Student: A lone histidine sits among the helices of this binding site, on the flagellar FliJ protein of a Chloroflexota bacterium.

The target sequence is: MSIEFSLQTVLDYRHSRVEGLEIELGRLLFEQQQARRALEALEASRQSLFGELRQKQAGVLDLASLTQMRLNLRHLEKRLAQQQTALAELAQRIDEHRRRLITAKQDEETLVTLKNKEIAQQRAEQMRLENALRDDLYIMRAHQRAAS

The starting antibody Fv is: VH: QVQLQQSDAELVKPGASVKISCKASGYNFASDFMHWAKQKPEQGLEWIGYIVALLDKSKYNEKFKGKATLTADKSSSTAYMQLNSLTSEDSAVYFCKRYNGPHWGQGTTLTVSS VL: DIQMTQSPASLSVSVGETVTITCRASENDEDELAWYQQKQGKSPQLLVYAASKLVDGVPSRFSGSGSGTQYSLKINSLQSEDFGSYYCQHNDIFRQTFGGGTRLEIK

Co-folded model of the target and the binder:
């Protein structure tokens, strides 16, 4: 009663590849969510700092403080641009990875379909042989009961 | 006028926990990055991490993961740093610092002594 | 994570001398470097931002220079008020890394 798929080793490899791609996609999506939250924090900080500078420019209270705040606004704007670029690059990597995963799943499904077909053929033949054996046993038991 | 007022110096026993506060005033606390740093006597500054209260977003230096926990209370404009499982290596002055200006807290001295 | 290696750890010099403190970054980031001065018992004070730009009110005897991974703070004609500790910093909003510091002492 051993039903085996002739390409099981290849199917196991393709399944393992799908699993690896799914794990890496999960990692990339987590990275994307963290990067989006970072961008949101940068935007909030920039808007807050810009408002603070506008308010304080009406009174000259601390020139060193204003200089540092203007520096930090430039750094925030630069960091914002860098973060937007990084998010765009990450989105491209995710799209490429999704395409690889789709292809890998299709390759696995081809073998799953073939396996189901082979196993169905083997199961049908095994059932035919078992029915024939059952018929032989009924004949044998009928002979045994008549002899007794 | 922007101020960062830290809690008073602490003297604690090994194995205890401590929570250092940094109360901010004069700016939009919730939307700014609040950084924390450690300075041992006669040594340099080590970055611990930051918190953005608006988003409850924090990030830690790997060295301080498990040692430090950063929290914030938006309603009181106060950032907190909790240090756990204290040892003598945690004895230091701890600073908070807002990113968007030149403003540092005055420092909180922590002494861990048997 | 970027690392900052600062040298020397200490200097013993006289008033009027010129000193140079160096800072090396493990990664190239040309415009994220700051220099701080810290007096005993005080919080750090910013001297230089963007590697070479002086904060308003900082004496012109201070100058920052460098690019890539190599940066310097130069103090010409030291004054008595310049003694203290100096730190370089990689000033990224998501990660701030300090050099080990330089203690500048009077000889």
């Amino acid at each position: 009663m051993s039903i085996e798929f002739s390409l099981q080793t290849v199917l196991d490899y393709r399944h393992s590849r799908v699993e690896g791609l799914e794990i890496e996609l999960g990692r990339l999506l987590f990275e994307q969510q963290q990067a989006r939250r970072a961008l949101e924090a940068l935007e909030a900080s920039r808007q807050s700092l810009f408002g603070e500078l506008r308010q304080k420019q009406a009174g000259v209270l601390d020139l060193a403080s204003l200089t540092q705040m203007r520096l930090n606004l430039r750094h925030l704007e630069k960091r914002l641009a860098q973060q937007q670029t990084a998010l765009a690059e990450l989105a491209q990597r995710i799209d490429e990875h999704r395409r690889r995963l789709i292809t890998a799943k299709q390759d696995e499904e081809t073998l799953v379909t073939l396996k189901n077909k082979e196993i169905a053929q083997q199961r049908a033949e095994q059932m035919r042989l078992e029915n024939a054996l059952r018929d032989d046993l009924y004949i044998m038991r009928a002979h045994q009961r008549a002899a007794s | 006028q922007v101020q960062l007022q830290q809690s008073d110096a602490e003297l604690v026993k090994p194995g205890a926990s401590v929570k250092i506060s940094c109360k901010a005033s004069g700016y939009n606390f919730a939307s700014d990055f609040m950084h924390w740093a450690k300075q041992k006597p006669e040594q340099g500054l080590e970055w611990i991490g930051y918190i953005v209260a608006l988003l409850d977003k924090s990030k830690y230096n790997e060295k301080f993961k498990g040692k430090a926990t950063l929290t914030a209370d938006k309603s009181s404009s106060t950032a907190y740093m909790q240090l756990n499982s204290l040892t003598s290596e945690d004895s230091a002055v701890y600073f908070c610092k807002r990113y968007n200006g030149p403003h540092w807290g005055q420092g909180t001295t922590l002494t861990v002594s048997s | 994570d970027i690392q900052m290696t600062q040298s020397p750890a200490s200097l013993s010099v006289s008033v009027g001398e010129t000193v140079t403190i160096t800072c090396r970054a493990s990664e190239n980031d040309e415009d994220e470097l700051a220099w701080y001065q810290q007096k005993q018992g005080k919080s750090p004070q910013l001297l230089v931002y963007a590697a070479s730009k002086l904060v308003d009110g900082v004496p012109s005897r201070f100058s920052g220079s460098g690019s890539g991974t190599q940066y310097s703070l130069k103090i010409n004609s030291l004054q008595s008020e310049d003694f203290g500790s100096y730190y370089c910093q990689h000033n990224d909003i998501f990660r701030q890394t300090f050099g080990g510091g330089t203690r500048l002492e009077i000889k």

How should I read the results?

Tutor: Structures and binding effects all come from a model, with nothing measured. Numbering runs sequentially along each chain. I call antibody residues heavy or light, and all others are the target's. Each round is compared with the working design, the best so far.

Student: What happens with light D56E and light I93L?

Tutor: Predicted binding is sharply reduced, so we keep the starting design. There, light Asp56 hydrogen-bonds to Thr67, and light Ile93 in CDR-L3 rests against Leu42, Leu76 and Arg79. The variant has no reliable pose to explain the loss.

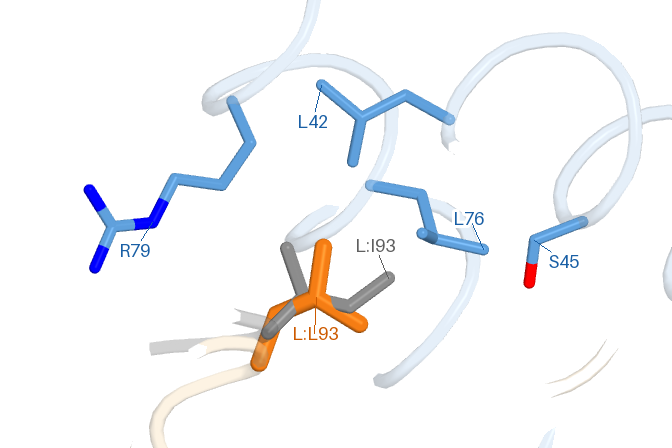
Light I93L near target Leu42, Leu76 and Arg79, with the old side chain gray, the new one orange and target residues blue. In every panel, a dashed line is a polar contact in that particular model; only those that persist from model to model count as bonds in the text.

Student: And heavy K57L with light E32L?

Tutor: The modelled interface improves, and this becomes the working design. In CDR-H2, heavy Leu57 keeps the lysine's contact with Arg37, though not Ala38, and removes a positive charge beside that arginine. In CDR-L1, light Leu32 lies against His75, where glutamate had no steady partner. Either could account for the gain.

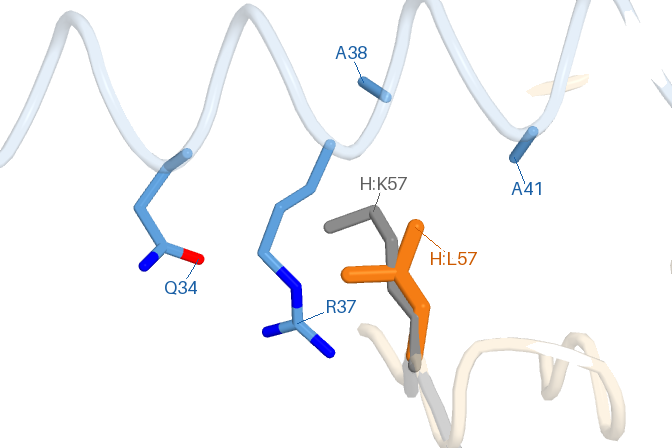
Heavy K57L near target Arg37 and Ala38.

Student: What about heavy N100K and light Y49I?

Tutor: They are predicted to weaken binding. Heavy Asn100 in CDR-H3 hydrogen-bonds to Ser45 and touches Leu49, whereas lysine only grazes Asn72. In the framework, light Ile49 keeps the tyrosine's Leu71 contact and adds Gln68, so the lost hydrogen bond seems the likelier cost.

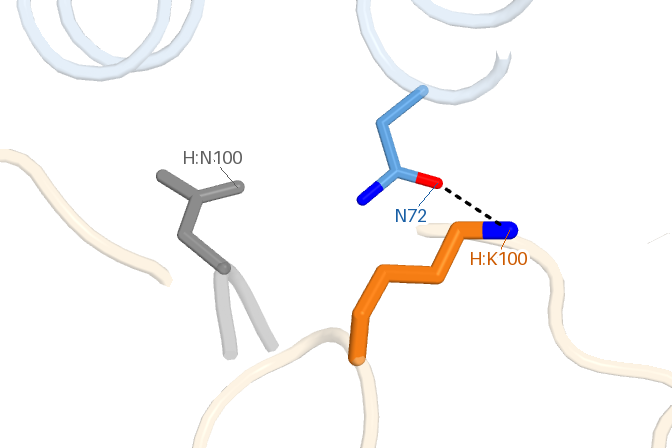
Heavy N100K near target Asn72, with the old binder laid onto the new pose.

Student: Suppose we make heavy D56G and light D56N?

Tutor: Predicted binding is essentially unchanged, and neither is kept. Heavy Gly56 loses the aspartate's backbone hydrogen bond with Arg37. Light Asn56 settles against Ala64, where aspartate only brushed Leu63 and Thr67. The effects may be small or may cancel.

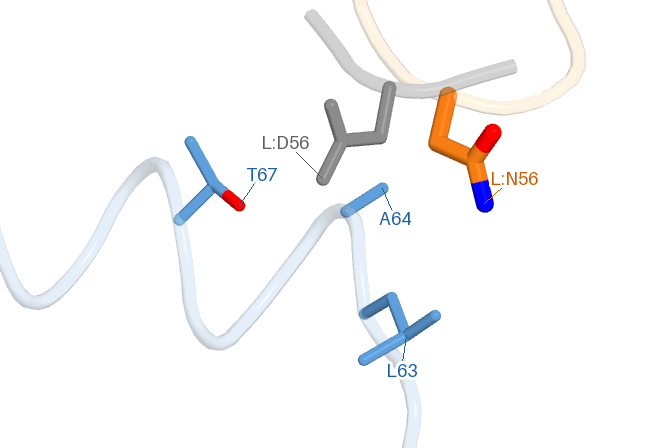
Light D56N near target Leu63, Ala64 and Thr67.

Student: How do heavy L54R and heavy L57E fare?

Tutor: Predicted affinity is lower. Heavy Glu57 adds a salt bridge with Arg37, and heavy Arg54, like the leucine, scarcely reaches Ala44. But heavy Val52 leaves Ala41. An exposed salt bridge may not repay lost nonpolar packing.

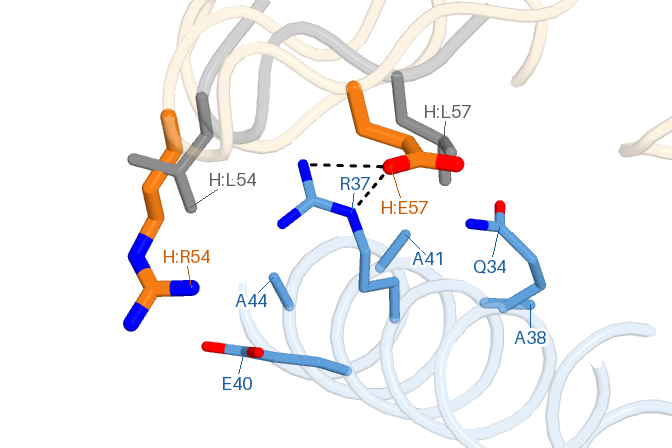
Heavy L57E and L54R near target Arg37, Ala41 and Ala44.

Student: What of heavy N100K with heavy G101K?

Tutor: The modelled interface deteriorates badly. Heavy Lys100 hydrogen-bonds to Ser45, and heavy Lys101 leans on Gln68, which glycine hardly met. Yet the pose shifts, breaking the backbone hydrogen bond between heavy Tyr99 and Asn72 and loosening CDR-H1's packing on Ser45 and Ser48. Adjacent lysines may crowd the loop.

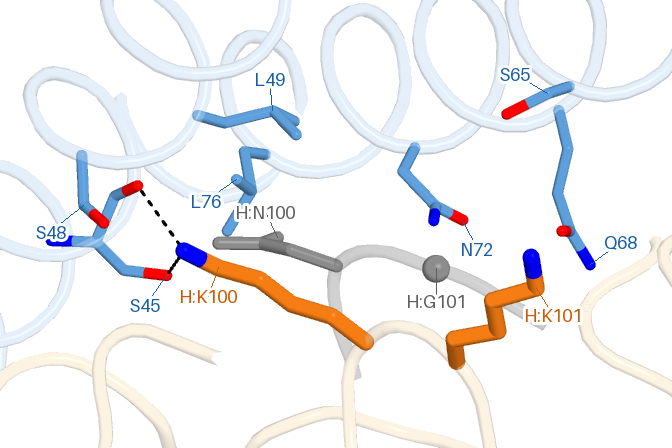
Heavy N100K and G101K near target Ser45, Gln68 and Asn72.

Student: And heavy D56Y with light I93L?

Tutor: That pair is computed to be unfavorable. Heavy Tyr56 gives up the backbone hydrogen bond with Arg37, while light Leu93 keeps the isoleucine's partners. Glycine lost that bond with no net penalty, so contacts alone don't explain this. Both variants with light Leu93 fall behind, hinting that shape matters there.

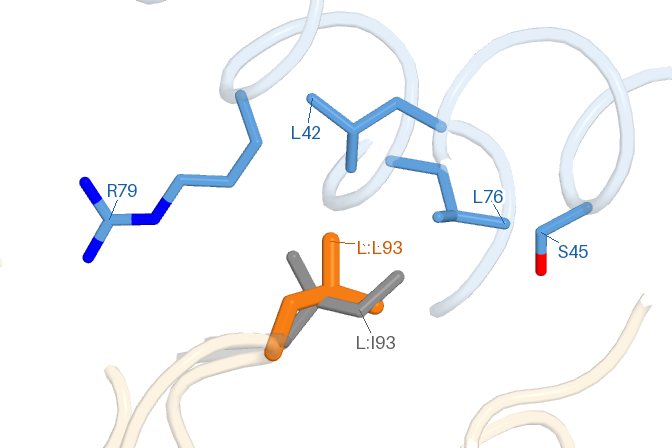
Light I93L near target Leu42, Leu76 and Arg79.

Student: What do heavy N100K and heavy P102S do?

Tutor: They reduce predicted binding. The lysine retains Ser45 and Leu49, but heavy Ser102 nearly loses the proline's contact with Gln68, and heavy Tyr99 loses its bond to Asn72. Proline's rigidity may help set this loop.

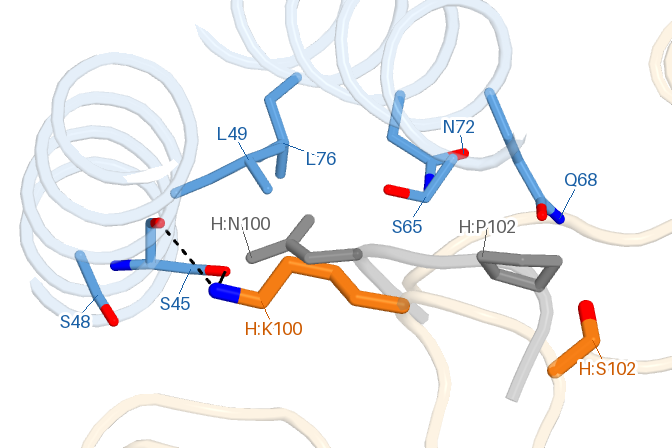
Heavy N100K and P102S near target Ser45, Leu49, Gln68 and Asn72.

Student: How about heavy N28I and light F94K?

Tutor: Predicted affinity stays about level, so the working design stands. In CDR-H1, heavy Ile28 touches Ser48 as asparagine did. Light Lys94 trades the phenylalanine's packing on Ala38, Leu42 and Arg79 for a hydrogen bond to Gln83, while light Glu30 pairs with Arg79. The ring appears replaceable.

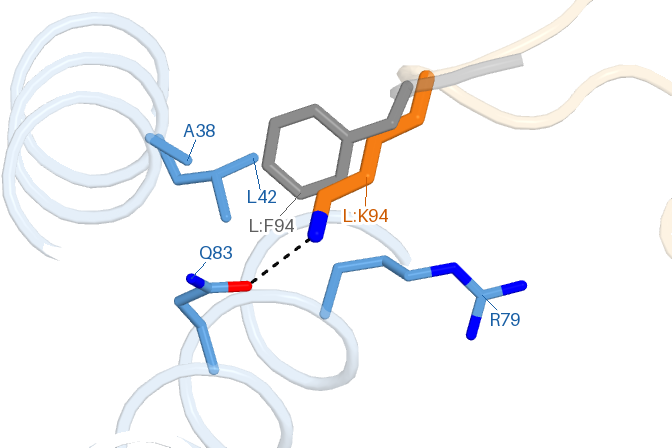
Light F94K near target Ala38, Leu42, Arg79 and Gln83.

Student: And heavy Y27R with heavy G101Y?

Tutor: Predicted binding hardly moves, and neither is carried forward. Both old residues had only glancing contacts. Heavy Arg27 now hydrogen-bonds to Gln55 and heavy Tyr101 to Glu52, but heavy Arg98 loses its Glu52 salt bridge, perhaps offsetting those gains.

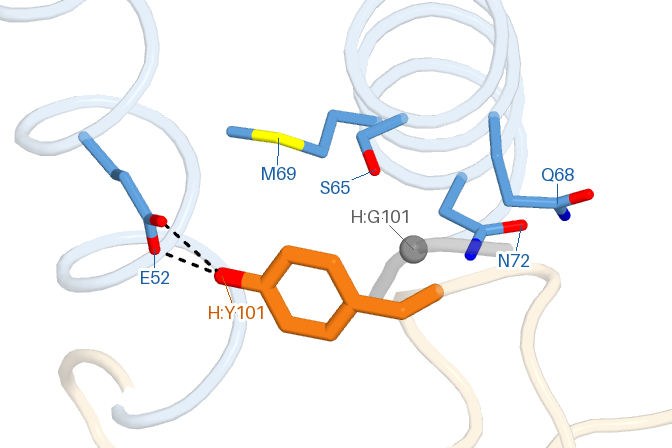
Heavy G101Y near target Glu52, Gln68 and Asn72.

Student: What comes of heavy N28S with heavy N100K?

Tutor: Binding is predicted to weaken. Heavy Ser28 largely lets go of Ser48. The lysine holds Ser45 and Leu49, but heavy Tyr99 loses its Asn72 bond and heavy Pro102 leaves Gln68. Every variant with this lysine falls behind, suggesting it fits poorly, although it never appears alone.

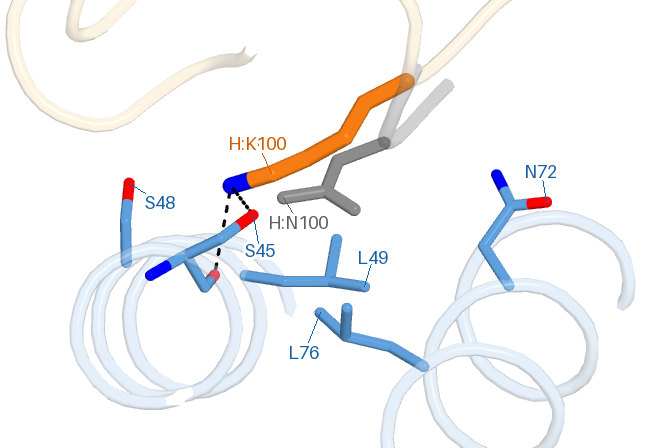
Heavy N100K near target Ser45, Leu49 and Asn72.

Student: What about heavy P102L and light Y49W?

Tutor: The modelled interface deteriorates. Heavy Leu102 still meets Gln68, and light Trp49 adds His75 to its Leu71 contact. However, heavy Tyr99 loses its Asn72 bond, and heavy Asn100 loses Ser45 and Leu49. Either bulkier residue might displace CDR-H3.

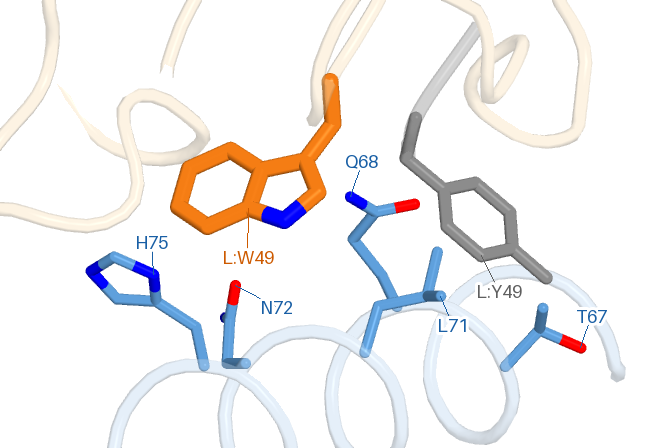
Light Y49W near target Leu71, Asn72 and His75.

Student: And heavy N100R with light L32E?

Tutor: Predicted affinity drops. Heavy Arg100 swaps the Ser45 hydrogen bond for a salt bridge with Glu52, and light Glu32 hydrogen-bonds to His75 and pairs with Lys78. Meanwhile, heavy Tyr99 loses its Asn72 bond and heavy Pro102 leaves Gln68. New charge pairs apparently cannot make up for a poorly seated loop.

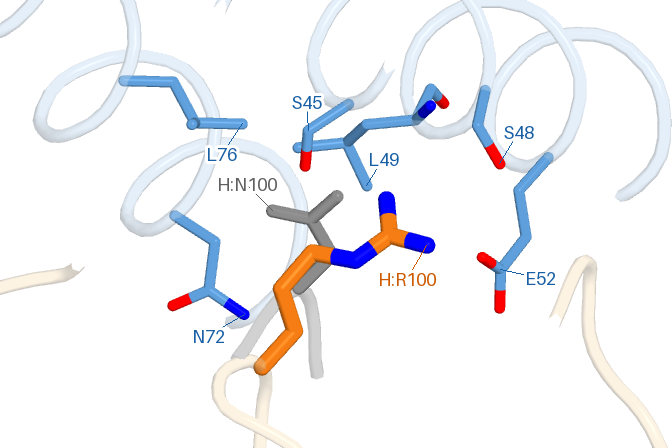
Heavy N100R near target Ser45, Leu49 and Glu52.

Student: How do light I93V and light F94E turn out?

Tutor: They are predicted to strengthen binding, and both enter the working design. The smaller light Val93 keeps Leu42, Leu76 and Arg79, and adds packing and a backbone hydrogen bond with His75. Light Glu94 drops Ala38 but still touches Leu42, and replaces light Asp92 as Arg79's salt-bridge partner. Heavy Phe33 also gains Leu42, and heavy Tyr99 gains Leu76. The fit seems closer, though neither mutation can take sole credit.

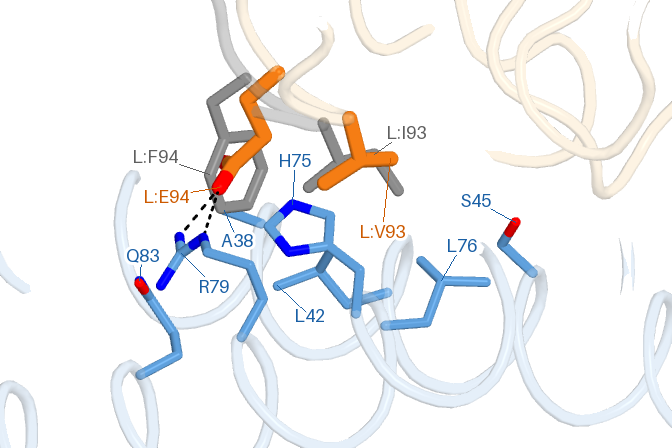
Light I93V and F94E near target Leu42, His75, Leu76 and Arg79.

Student: What about heavy Y27V and light V93M?

Tutor: Predicted binding is greatly reduced. Heavy Val27, like the tyrosine, just skims Glu52. Light Met93 loses His75, and heavy Ser31 and heavy Asn100 lose hydrogen bonds to Ser45's backbone. Together with the leucine results, this suggests light position 93 suits a compact, beta-branched side chain.

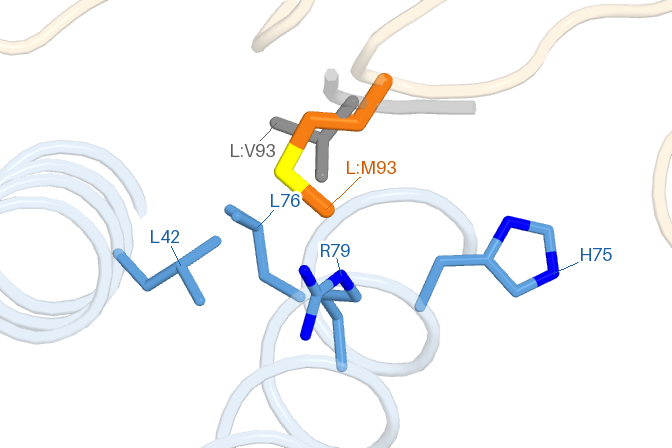
Light V93M near target Leu42, His75, Leu76 and Arg79.

Student: And heavy F33L with heavy R98H?

Tutor: These are computed to be strongly unfavorable, with no dependable pose. Heavy Phe33 covered Ala41, Leu42 and Ser45, and heavy Arg98 paired with Glu52. Leucine offers less surface, and histidine is shorter and mostly neutral, so either could be responsible.

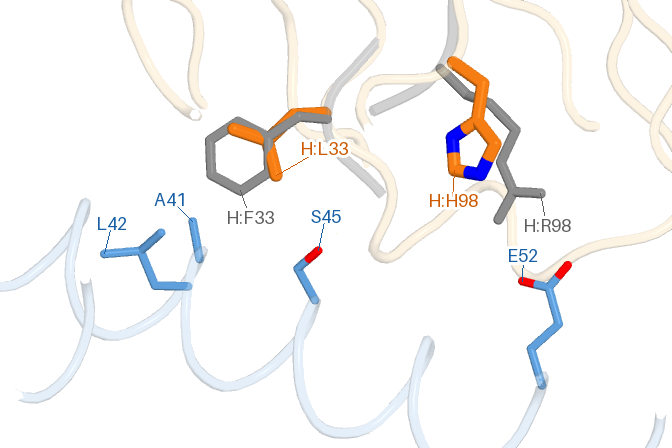
Heavy F33L and R98H near target Ala41, Leu42, Ser45 and Glu52, with the variant laid onto the earlier design's pose.

Student: Which design is best overall?

Tutor: The one carrying heavy K57L and light E32L, I93V and F94E. Its predicted binding is much improved over the start, with moderate confidence in the interface.

Its sequence is: VH: QVQLQQSDAELVKPGASVKISCKASGYNFASDFMHWAKQKPEQGLEWIGYIVALLDLSKYNEKFKGKATLTADKSSSTAYMQLNSLTSEDSAVYFCKRYNGPHWGQGTTLTVSS VL: DIQMTQSPASLSVSVGETVTITCRASENDEDLLAWYQQKQGKSPQLLVYAASKLVDGVPSRFSGSGSGTQYSLKINSLQSEDFGSYYCQHNDVERQTFGGGTRLEIK

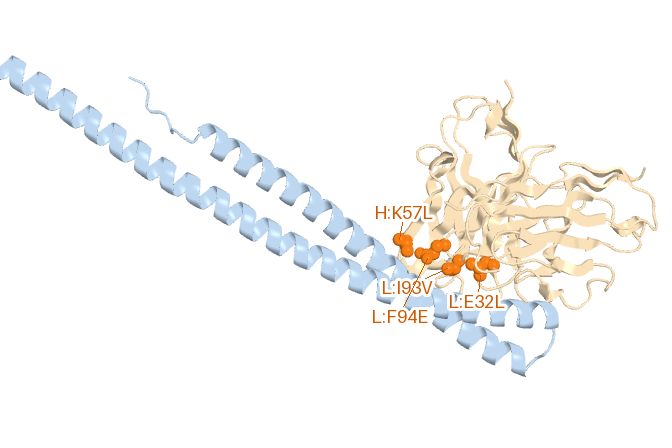
The whole final complex, with the target pale blue, the binder pale orange and side chains that differ from the start as orange spheres.

Student: So what does this target want?

Tutor: The predictions favor nonpolar cover for Ala41, Leu42 and Leu76, from aromatic heavy Phe33 and Tyr99 and compact light Val93. They favor leucines at heavy 57 beside Arg37 and light 32 beside His75, with opposite charges at heavy Arg98 for Glu52 and light Glu94 for Arg79. CDR-H3 fares best with heavy Asn100 bonded to Ser45, heavy Tyr99's backbone to Asn72, and heavy Pro102 against Gln68.

Since mutations come in pairs, individual preferences are inferences. Still, the predictions argue against long basic residues at heavy 100, leucine or methionine at light 93, and added salt bridges that cost existing packing or hydrogen bonds.